# Side-chain replacements in a minibinder against a DUF1817 protein

The target is a DUF1817 domain-containing protein from Nostocales.

Target sequence: MNSTQNFSLELAEICNENWFLPPEDPLEELSHSEMGVRRFCFEHNRQVILEIGDKKQELFLDPDFILILEELPQKISRLVRDKKIEISFPESWLTIYIEPVDSSTLKCTWREYGESIAEEEFALDKYQVIKILKVFLDQILTKSVQGGYITSTEKDKFFLPSFKSRKY

Starting minibinder: MTPREFIELTMSIFSPKMSSKQRRRLKKLLLKGQDILDKSMSEDAIDEFFYGGDLFDFMFDFAEENGLDVYDLIDEVKRIYRAGR

The two are predicted to dock like this:
């Protein structure tokens, strides 16, 4: 395929009124910013529409994105450095594999885990994917600041290399 | 039982003892093995999934953290798989 397909990741309007605190994870040490972003995703649980070529999946901030957001800065950095990444949505039985083909093109594999494994491949524009991932992450962090879940300083530090690089 | 039901049952057994990251990792590993488990045509392929790769390494680390025997954990997962066939 010599042309690239569309990639989009959009935060939908669906909003719920969940004011119960999410269960704490006593086996995991979380920073204030990590807890804040997770609480935002739980309490203001919006649908996220992932679209790649002709594939479309309706996801949710909780549970699909809640742990992925913390990994996203490193995954973006890897794409910038022409390294492959994996974005897994186990709660939605979907994994997205992305690997560089050349300086401007990525091969994306959409793997669904239904009754059998189904895969479809797409060619994506590297800069479009990086831009969309950055915009999506910034959107969630900005809303988390606006809601009082994290501070502006914590949002700014979220993009820095994490001293918690040993997260599973 | 279906591969999906196997994965869900395995997660329900181990999830109370695992952190959110460990649960996500285990489910990812089980999903990666679905094709082998669903289409298992040889005991060698099944044994490679349970003992020869990333699932075993994950369970070894988890077992060390909790003072457990990795073979007891893996044998339990394999028992669930066999009971569902």
């Amino acid at each position: 395929m010599n042309s690239t397909q569309n990639f989009s990741l959009e935060l939908a309007e669906i909003c719920n009124e969940n004011w119960f605190l999410p269960p704490e994870d006593p086996l995991e040490e979380l920073s204030h910013s990590e807890m804040g972003v997770r609480r935002f995703c739980f309490e203001h649980n919006r649908q996220v529409i992932l679209e790649i070529g002709d594939k479309k999946q309706e996801l949710f901030l909780d549970p699909d994105f809640i742990l992925i957001l913390e990994e996203l800065p490193q995954k973006i950095s890897r794409l910038v450095r022409d390294k492959k990444i994996e974005i897994s949505f186990p709660e939605s039985w979907l994994t997205i594999y992305i690997e560089p083909v050349d300086s401007s093109t990525l091969k994306c594999t959409w793997r669904e885990y239904g009754e059998s494994i189904a895969e479809e491949e797409f060619a994506l524009d590297k800069y479009q994917v990086i831009k969309i991932l950055k915009v999506f992450l910034d959107q969630i962090l900005t809303k988390s600041v606006q809601g009082g879940y994290i501070t502006s300083t914590e949002k700014d530090k979220f993009f820095l290399p994490s001293f918690k690089s040993r997260k599973y | 039982m279906t591969p999906r039901e196997f994965i869900e049952l395995t997660m329900s057994i181990f999830s109370p003892k695992m952190s959110s990251k460990q649960r996500r990792r285990l489910k990812k590993l089980l999903l990666k093995g679905q094709d082998i488990l669903d289409k298992s045509m040889s005991e060698d392929a099944i044994d490679e999934f349970f003992y020869g790769g990333d699932l075993f390494d994950f369970m070894f680390d988890f077992a060390e953290e909790n003072g457990l025997d990795v073979y007891d954990l893996i044998d339990e997962v394999k028992r669930i798989y066999r009971a569902g066939r």

All structures and outcomes here come from computed predictions, not from measurements of binding.

## Lys21→Phe + Lys32→Met

In the starting binder, our first reference, Lys21 touches target Glu28, Tyr168 and the like-charged Lys167, while Lys32 has no stable contact. What happens when both turn hydrophobic?

Predicted affinity is about the same, so the reference stays. Phe21 touches only target Tyr168; relief from repulsion may offset the lost packing. Met32 finds no steady partner.

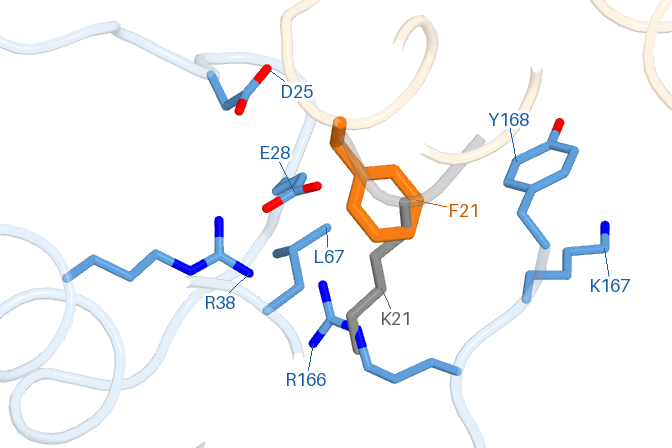
Lys21→Phe, with the old side chain gray, the new one orange and target residues, including Glu28, Lys167 and Tyr168, blue. Dashes in these pictures mark polar contacts in a single prediction; the text follows the consensus of the predictions, so the two can differ.

## Lys27→Phe + Leu31→Ile

Binder Lys27 hydrogen-bonds to the backbone of target Pro90. It and Leu31 both lie against target Pro90 and Trp93, with Leu31 also reaching Tyr113. How do phenylalanine and isoleucine compare?

The pair is expected to reduce affinity, and the design cannot be placed reliably. Phenylalanine's side chain cannot donate that hydrogen bond, though either replacement could be responsible.

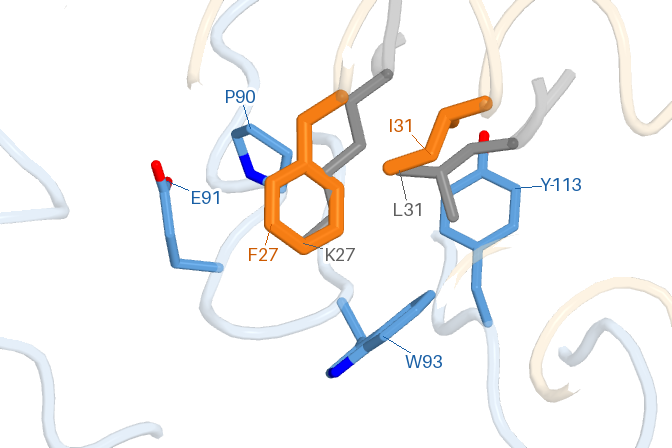
Lys27→Phe + Leu31→Ile beside target Pro90, Trp93 and Tyr113.

## Lys17→Tyr + Leu31→Phe

Binder loop residue Lys17 grazes target Leu27, while Leu31 meets target Pro90, Trp93 and Tyr113. What do two aromatic rings do?

They are expected to reduce affinity. No trustworthy binding arrangement emerges, so crowding by the larger Phe31 is only a possibility.

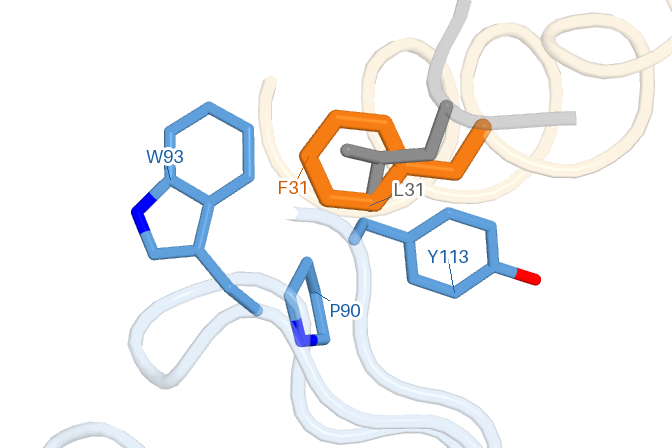
Leu31→Phe among target Pro90, Trp93 and Tyr113.

## Ile7→Trp + Ser19→Val

Ile7, on the binder's first helix, rests against target Trp93, and loop residue Ser19 against target Leu27. What follows from enlarging both?

Reduced affinity is predicted, with the binder's placement uncertain. Trp7 may be too bulky for its site, but its effect cannot be separated from that of Val19.

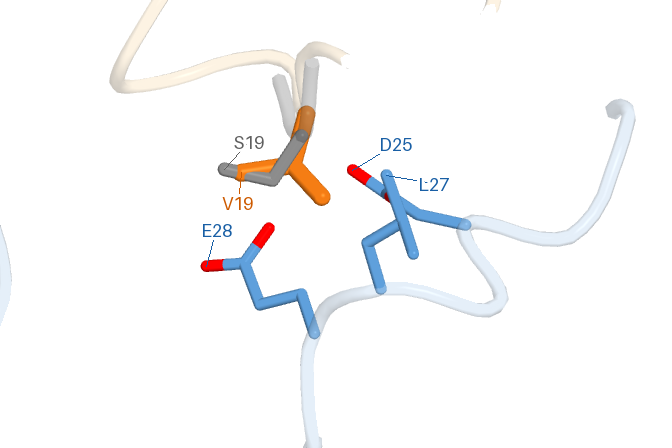
Ser19→Val, overlaid on the reference pose, near target Asp25, Leu27 and Glu28.

## Lys17→Thr + Lys28→Tyr

Binder Lys17 brushes target Leu27. Lys28, on the second helix, forms a salt bridge with target Glu86 and touches Ser88. Does replacing both charges matter?

Affinity is expected to stay much the same, and the reference stands. Thr17 has no stable contact. Tyr28 lies against target Ser88 and Pro90, perhaps compensating for the lost salt bridge.

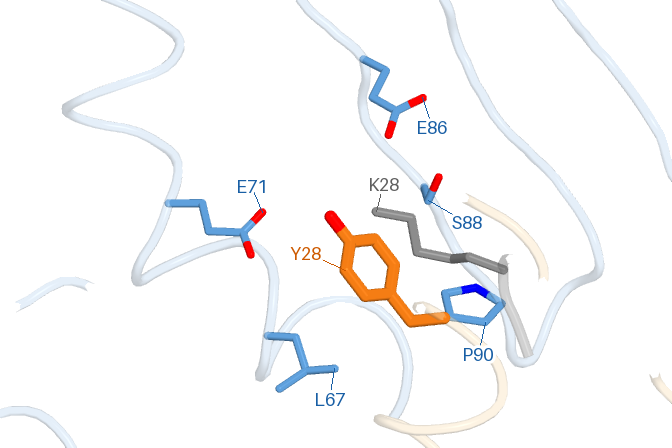
Lys28→Tyr near target Glu86, Ser88 and Pro90.

## Arg24→Met + Lys27→Glu

Binder Arg24 touches target Leu67, pairs with Glu71 and hydrogen-bonds to the Ser88 backbone. Binder Lys27 bonds to the target's Pro90 backbone and touches Trp93. What if one charge is removed and the other reversed?

This design is expected to reduce affinity and yields no dependable pose. Neither new side chain can donate those hydrogen bonds, and Glu27 may be unwelcome on an acidic surface.

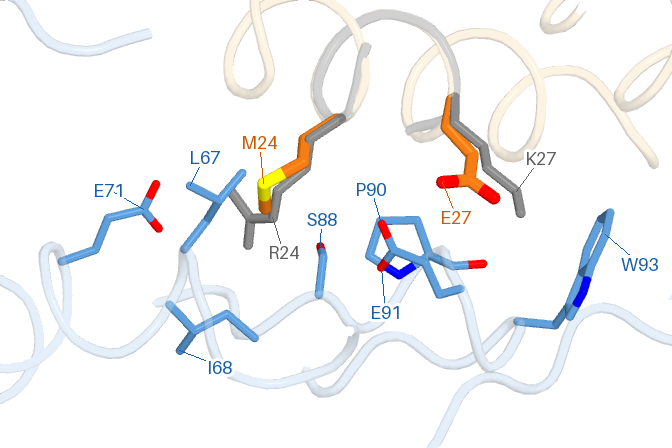
Arg24→Met + Lys27→Glu, overlaid on the reference pose, with target Leu67, Glu71, Pro90 and Trp93.

## Arg4→Met + Leu31→Phe

Binder Arg4 and Leu31 both contact target Trp93, and Leu31 also meets Pro90 and Tyr113. How does this patch take methionine and phenylalanine?

Predicted affinity falls, and the binding geometry is unresolved. Both designs containing Phe31 lose ground, which casts suspicion on that ring without isolating it.

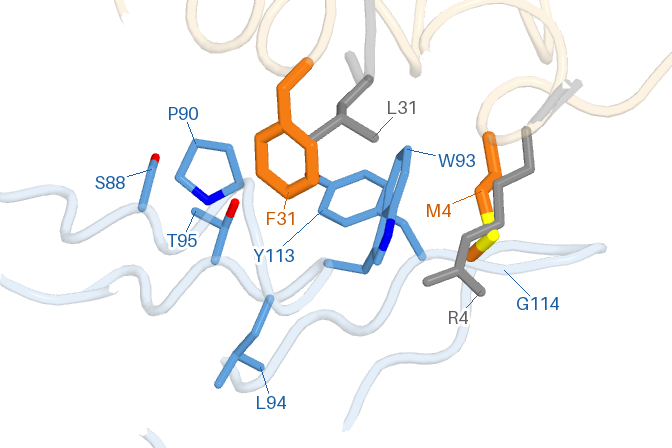
Arg4→Met + Leu31→Phe around target Pro90, Trp93 and Tyr113.

## Arg4→Lys + Ser15→Gly

Binder Arg4 leans on target Trp93, while Ser15 has no lasting contact. What comes of a smaller cation and a glycine?

Together they are expected to enhance affinity, and this design becomes the reference. Lys4 touches target Gly114 as well as Trp93, and binder Arg24 and Lys28 now reach target Pro90. The binder may sit more snugly, though neither replacement can be credited alone.

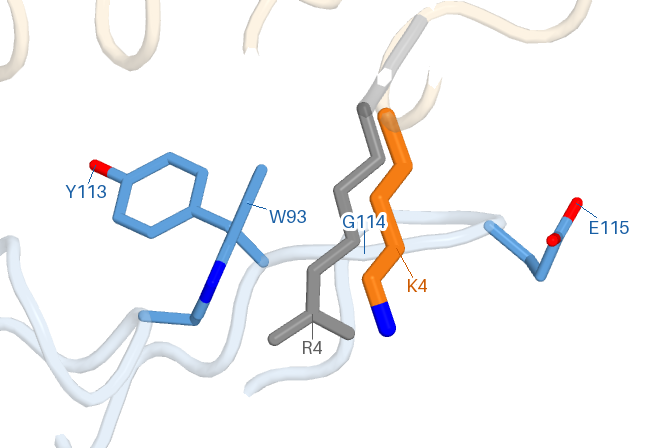
Arg4→Lys beside target Trp93, Gly114 and Glu115.

## Gln34→Arg + Glu65→Gln

In this reference, binder Gln34 hydrogen-bonds to the backbone of target Gly114 and touches Ile117; binder Glu65 has no steady partner. What does a more positive pair do?

Little change in affinity is predicted, so neither is kept. Arg34 adds contact with target Tyr113 and a bond to the Glu115 backbone, and Gln65 reaches target Leu27. Binder Ser20 loses a hydrogen bond to target Asp25, possibly cancelling the gains.

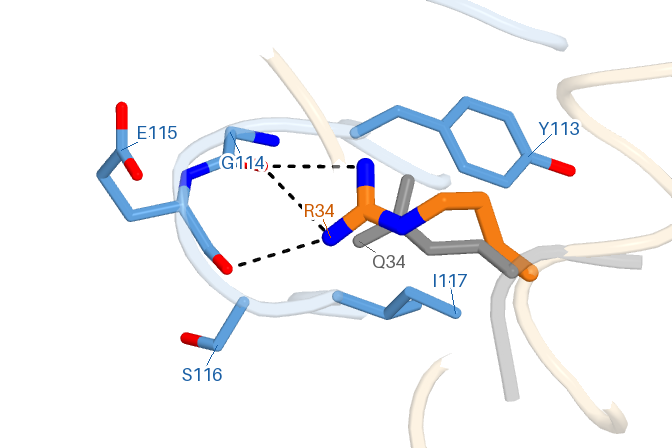
Gln34→Arg along target Tyr113, Gly114, Glu115 and Ile117.

## Lys21→Ile + Gln22→Phe

Binder Lys21 makes a backbone hydrogen bond to target Glu28, touches Leu67 and sits near the like-charged Arg38. Binder Gln22 skims target Leu27. How do two hydrophobic replacements fare?

Expected affinity is roughly unchanged, and the reference holds. The binder shifts, setting Ile21 against target Arg38 and Leu67, and Phe22 against target Pro26 and Leu27. Binder Phe58 and Asp61 engage the target's C-terminus, but Ser20 loses its bonds to target Asp25, suggesting an even trade.

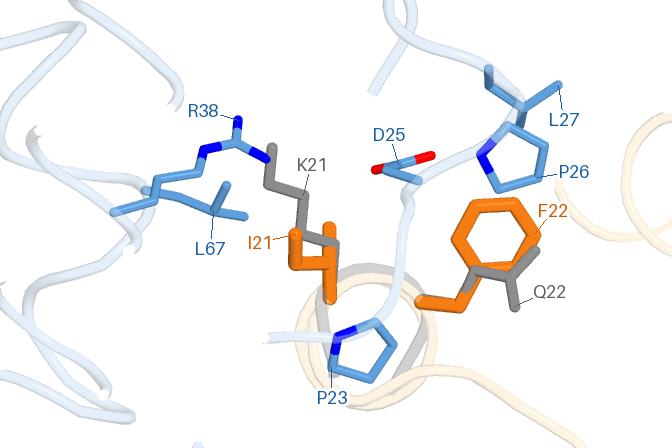
Lys21→Ile + Gln22→Phe, with the old binder overlaid on the new pose, near target Pro26, Leu27, Arg38 and Leu67.

## Arg24→Phe + Leu31→Asn

Binder Arg24 touches target Leu67 and Pro90, pairs with Glu71 and bonds to the Ser88 backbone. Binder Leu31 covers target Pro90, Trp93 and Tyr113. What if the charged position turns aromatic and the hydrophobic one polar?

The combination is expected to enhance affinity greatly and becomes the reference. Phe24 settles against target Leu67, Ile68 and Pro90, a nonpolar patch that plausibly suits a ring. Asn31 hydrogen-bonds to the target's Pro90 backbone while still touching Trp93 and Tyr113. Elsewhere, binder Lys4 gains a salt bridge with target Glu115, and Ser20 lets go of target Asp25. Each replacement's share is unknown.

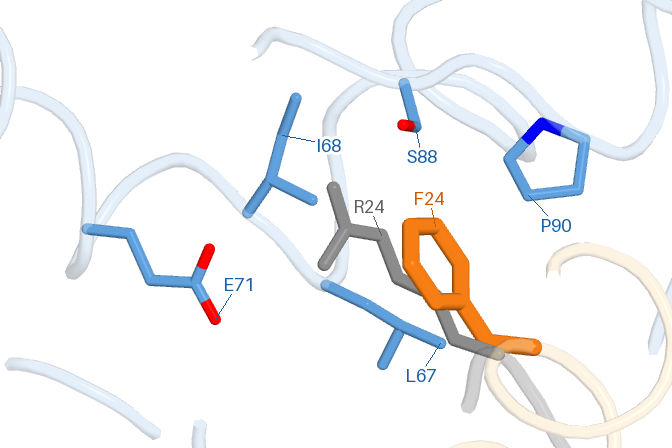
Arg24→Phe with target Leu67, Ile68, Glu71 and Pro90.

## Lys4→Ser + Phe24→Met

Binder Lys4 now touches target Trp93 and Gly114 and pairs with Glu115, while Phe24 covers target Leu67, Ile68 and Pro90. What do smaller side chains do?

A large reduction in affinity is predicted, with no reliable placement. Serine cannot form the salt bridge, and flexible methionine may cover the patch less well than a ring.

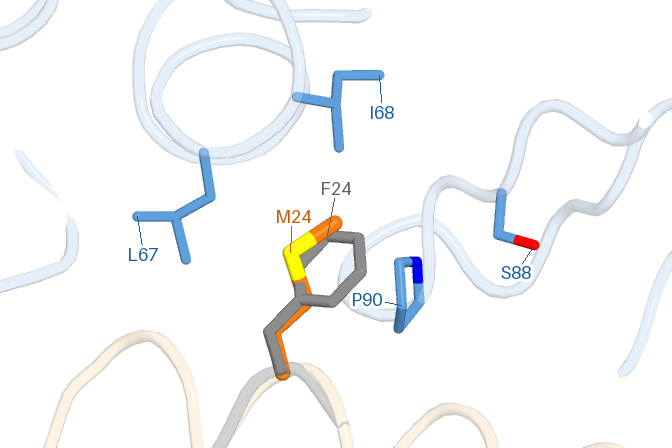
Phe24→Met, overlaid on the reference pose, by target Leu67, Ile68, Ser88 and Pro90.

## Lys32→Glu + Asp38→Val

Binder Lys32 now forms a salt bridge with target Glu86, and binder Asp38 has no consistent contact. What results from reversing the first charge and removing the second?

This design is expected to enhance affinity and is carried forward as the reference. The local contacts do not explain why: Glu32 faces the like-charged target Glu86, and Val38 only grazes target Ile117. Binder Ser19 and Lys21 gain contacts with target Glu28, but binder Asp35 loses its salt bridge to target Arg111.

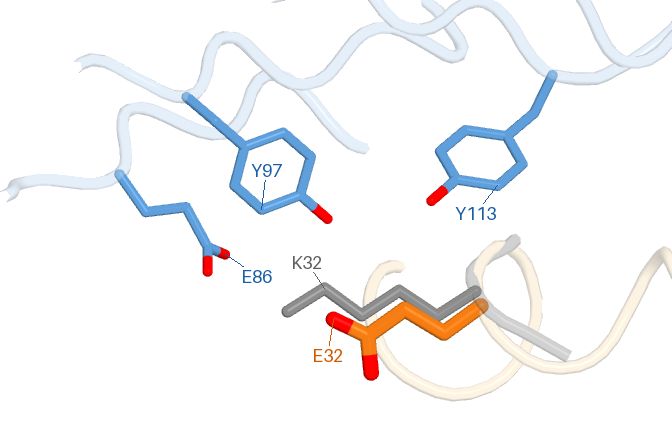
Lys32→Glu near target Glu86, Tyr97 and Tyr113.

## Lys4→Glu + Lys28→Arg

Binder Lys4 pairs with target Glu115 and touches Trp93 and Gly114. Binder Lys28 pairs with target Glu86 and touches Ser88 and Pro90. How does a charge reversal fare alongside a conservative replacement?

The two are expected to reduce affinity sharply. Glu4 keeps its packing and hydrogen-bonds to the target's Glu115 backbone, while Arg28 retains only target Pro90. Both salt bridges disappear, a likely contributor.

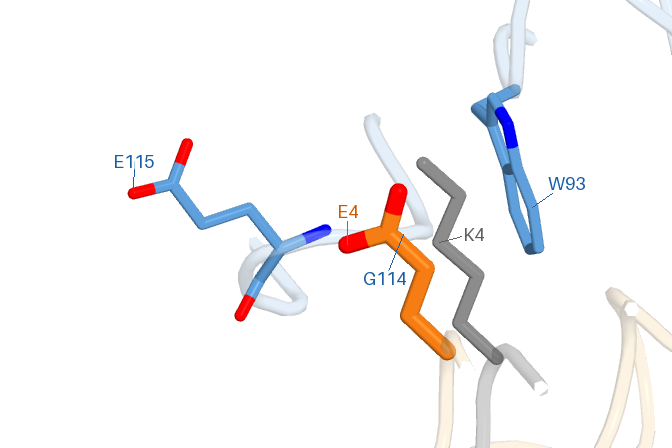
Lys4→Glu beside target Trp93, Gly114 and Glu115.

## Glu8→Lys + Phe24→Trp

Binder Glu8 lies against target Trp93, and Phe24 against target Leu67, Ile68, Ser88 and Pro90. What do an opposite charge and a larger ring bring?

Predicted affinity drops steeply. The pose shifts, Lys8 makes no steady contact, and Trp24 keeps only target Leu67 and Pro90. Tryptophan may be too large for the patch, although Lys8 could also be responsible.

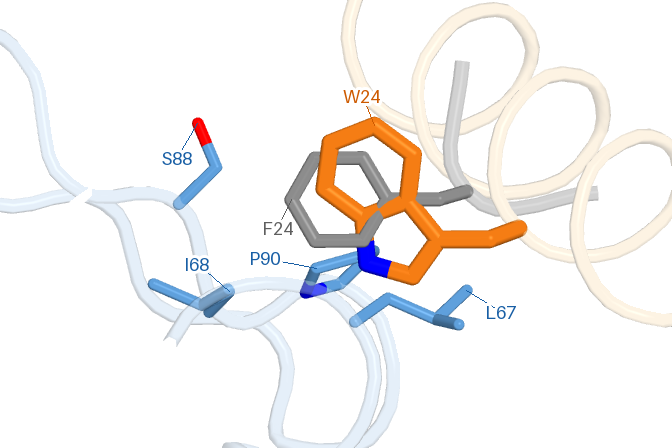
Phe24→Trp with target Leu67, Ile68, Ser88 and Pro90.

## What this target wants from a binder

The best design carries Arg4→Lys + Ser15→Gly + Arg24→Phe + Leu31→Asn + Lys32→Glu + Asp38→Val. Its interface is confidently modelled, and its predicted affinity is far above that of the start.

Final sequence: MTPKEFIELTMSIFGPKMSSKQRFRLKKLLNEGQDILVKSMSEDAIDEFFYGGDLFDFMFDFAEENGLDVYDLIDEVKRIYRAGR

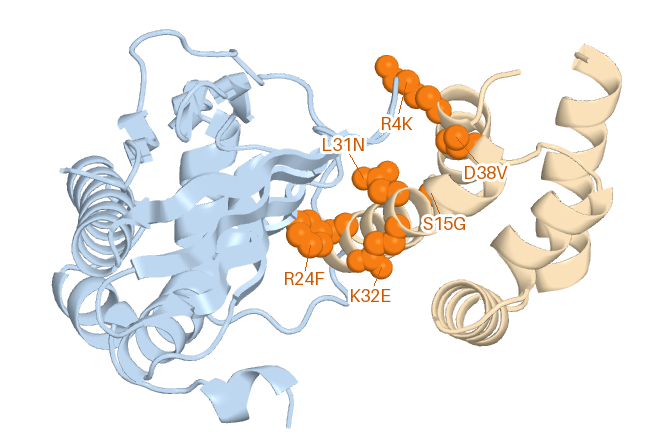
The final complex, with the target pale blue, the binder pale orange and side chains that differ from the start as orange spheres.

The predictions favor an interface carried mainly by the binder's first two helices, though paired replacements make each preference an inference. On the first, they favor lysine at position 4 to pair with target Glu115, with Ile7 and Glu8 against target Trp93. On the second, they favor phenylalanine at 24 over target Leu67, Ile68 and Pro90, and hydrogen-bond donors, Lys27 and Asn31, for the target's Pro90 backbone.

Binder positions 21 and 34 appear tolerant, and 28 accepts lysine or tyrosine. The predictions disfavor designs with extra bulk at 7 or 31, methionine or tryptophan at 24, or loss of the positive charge at 4 or 27.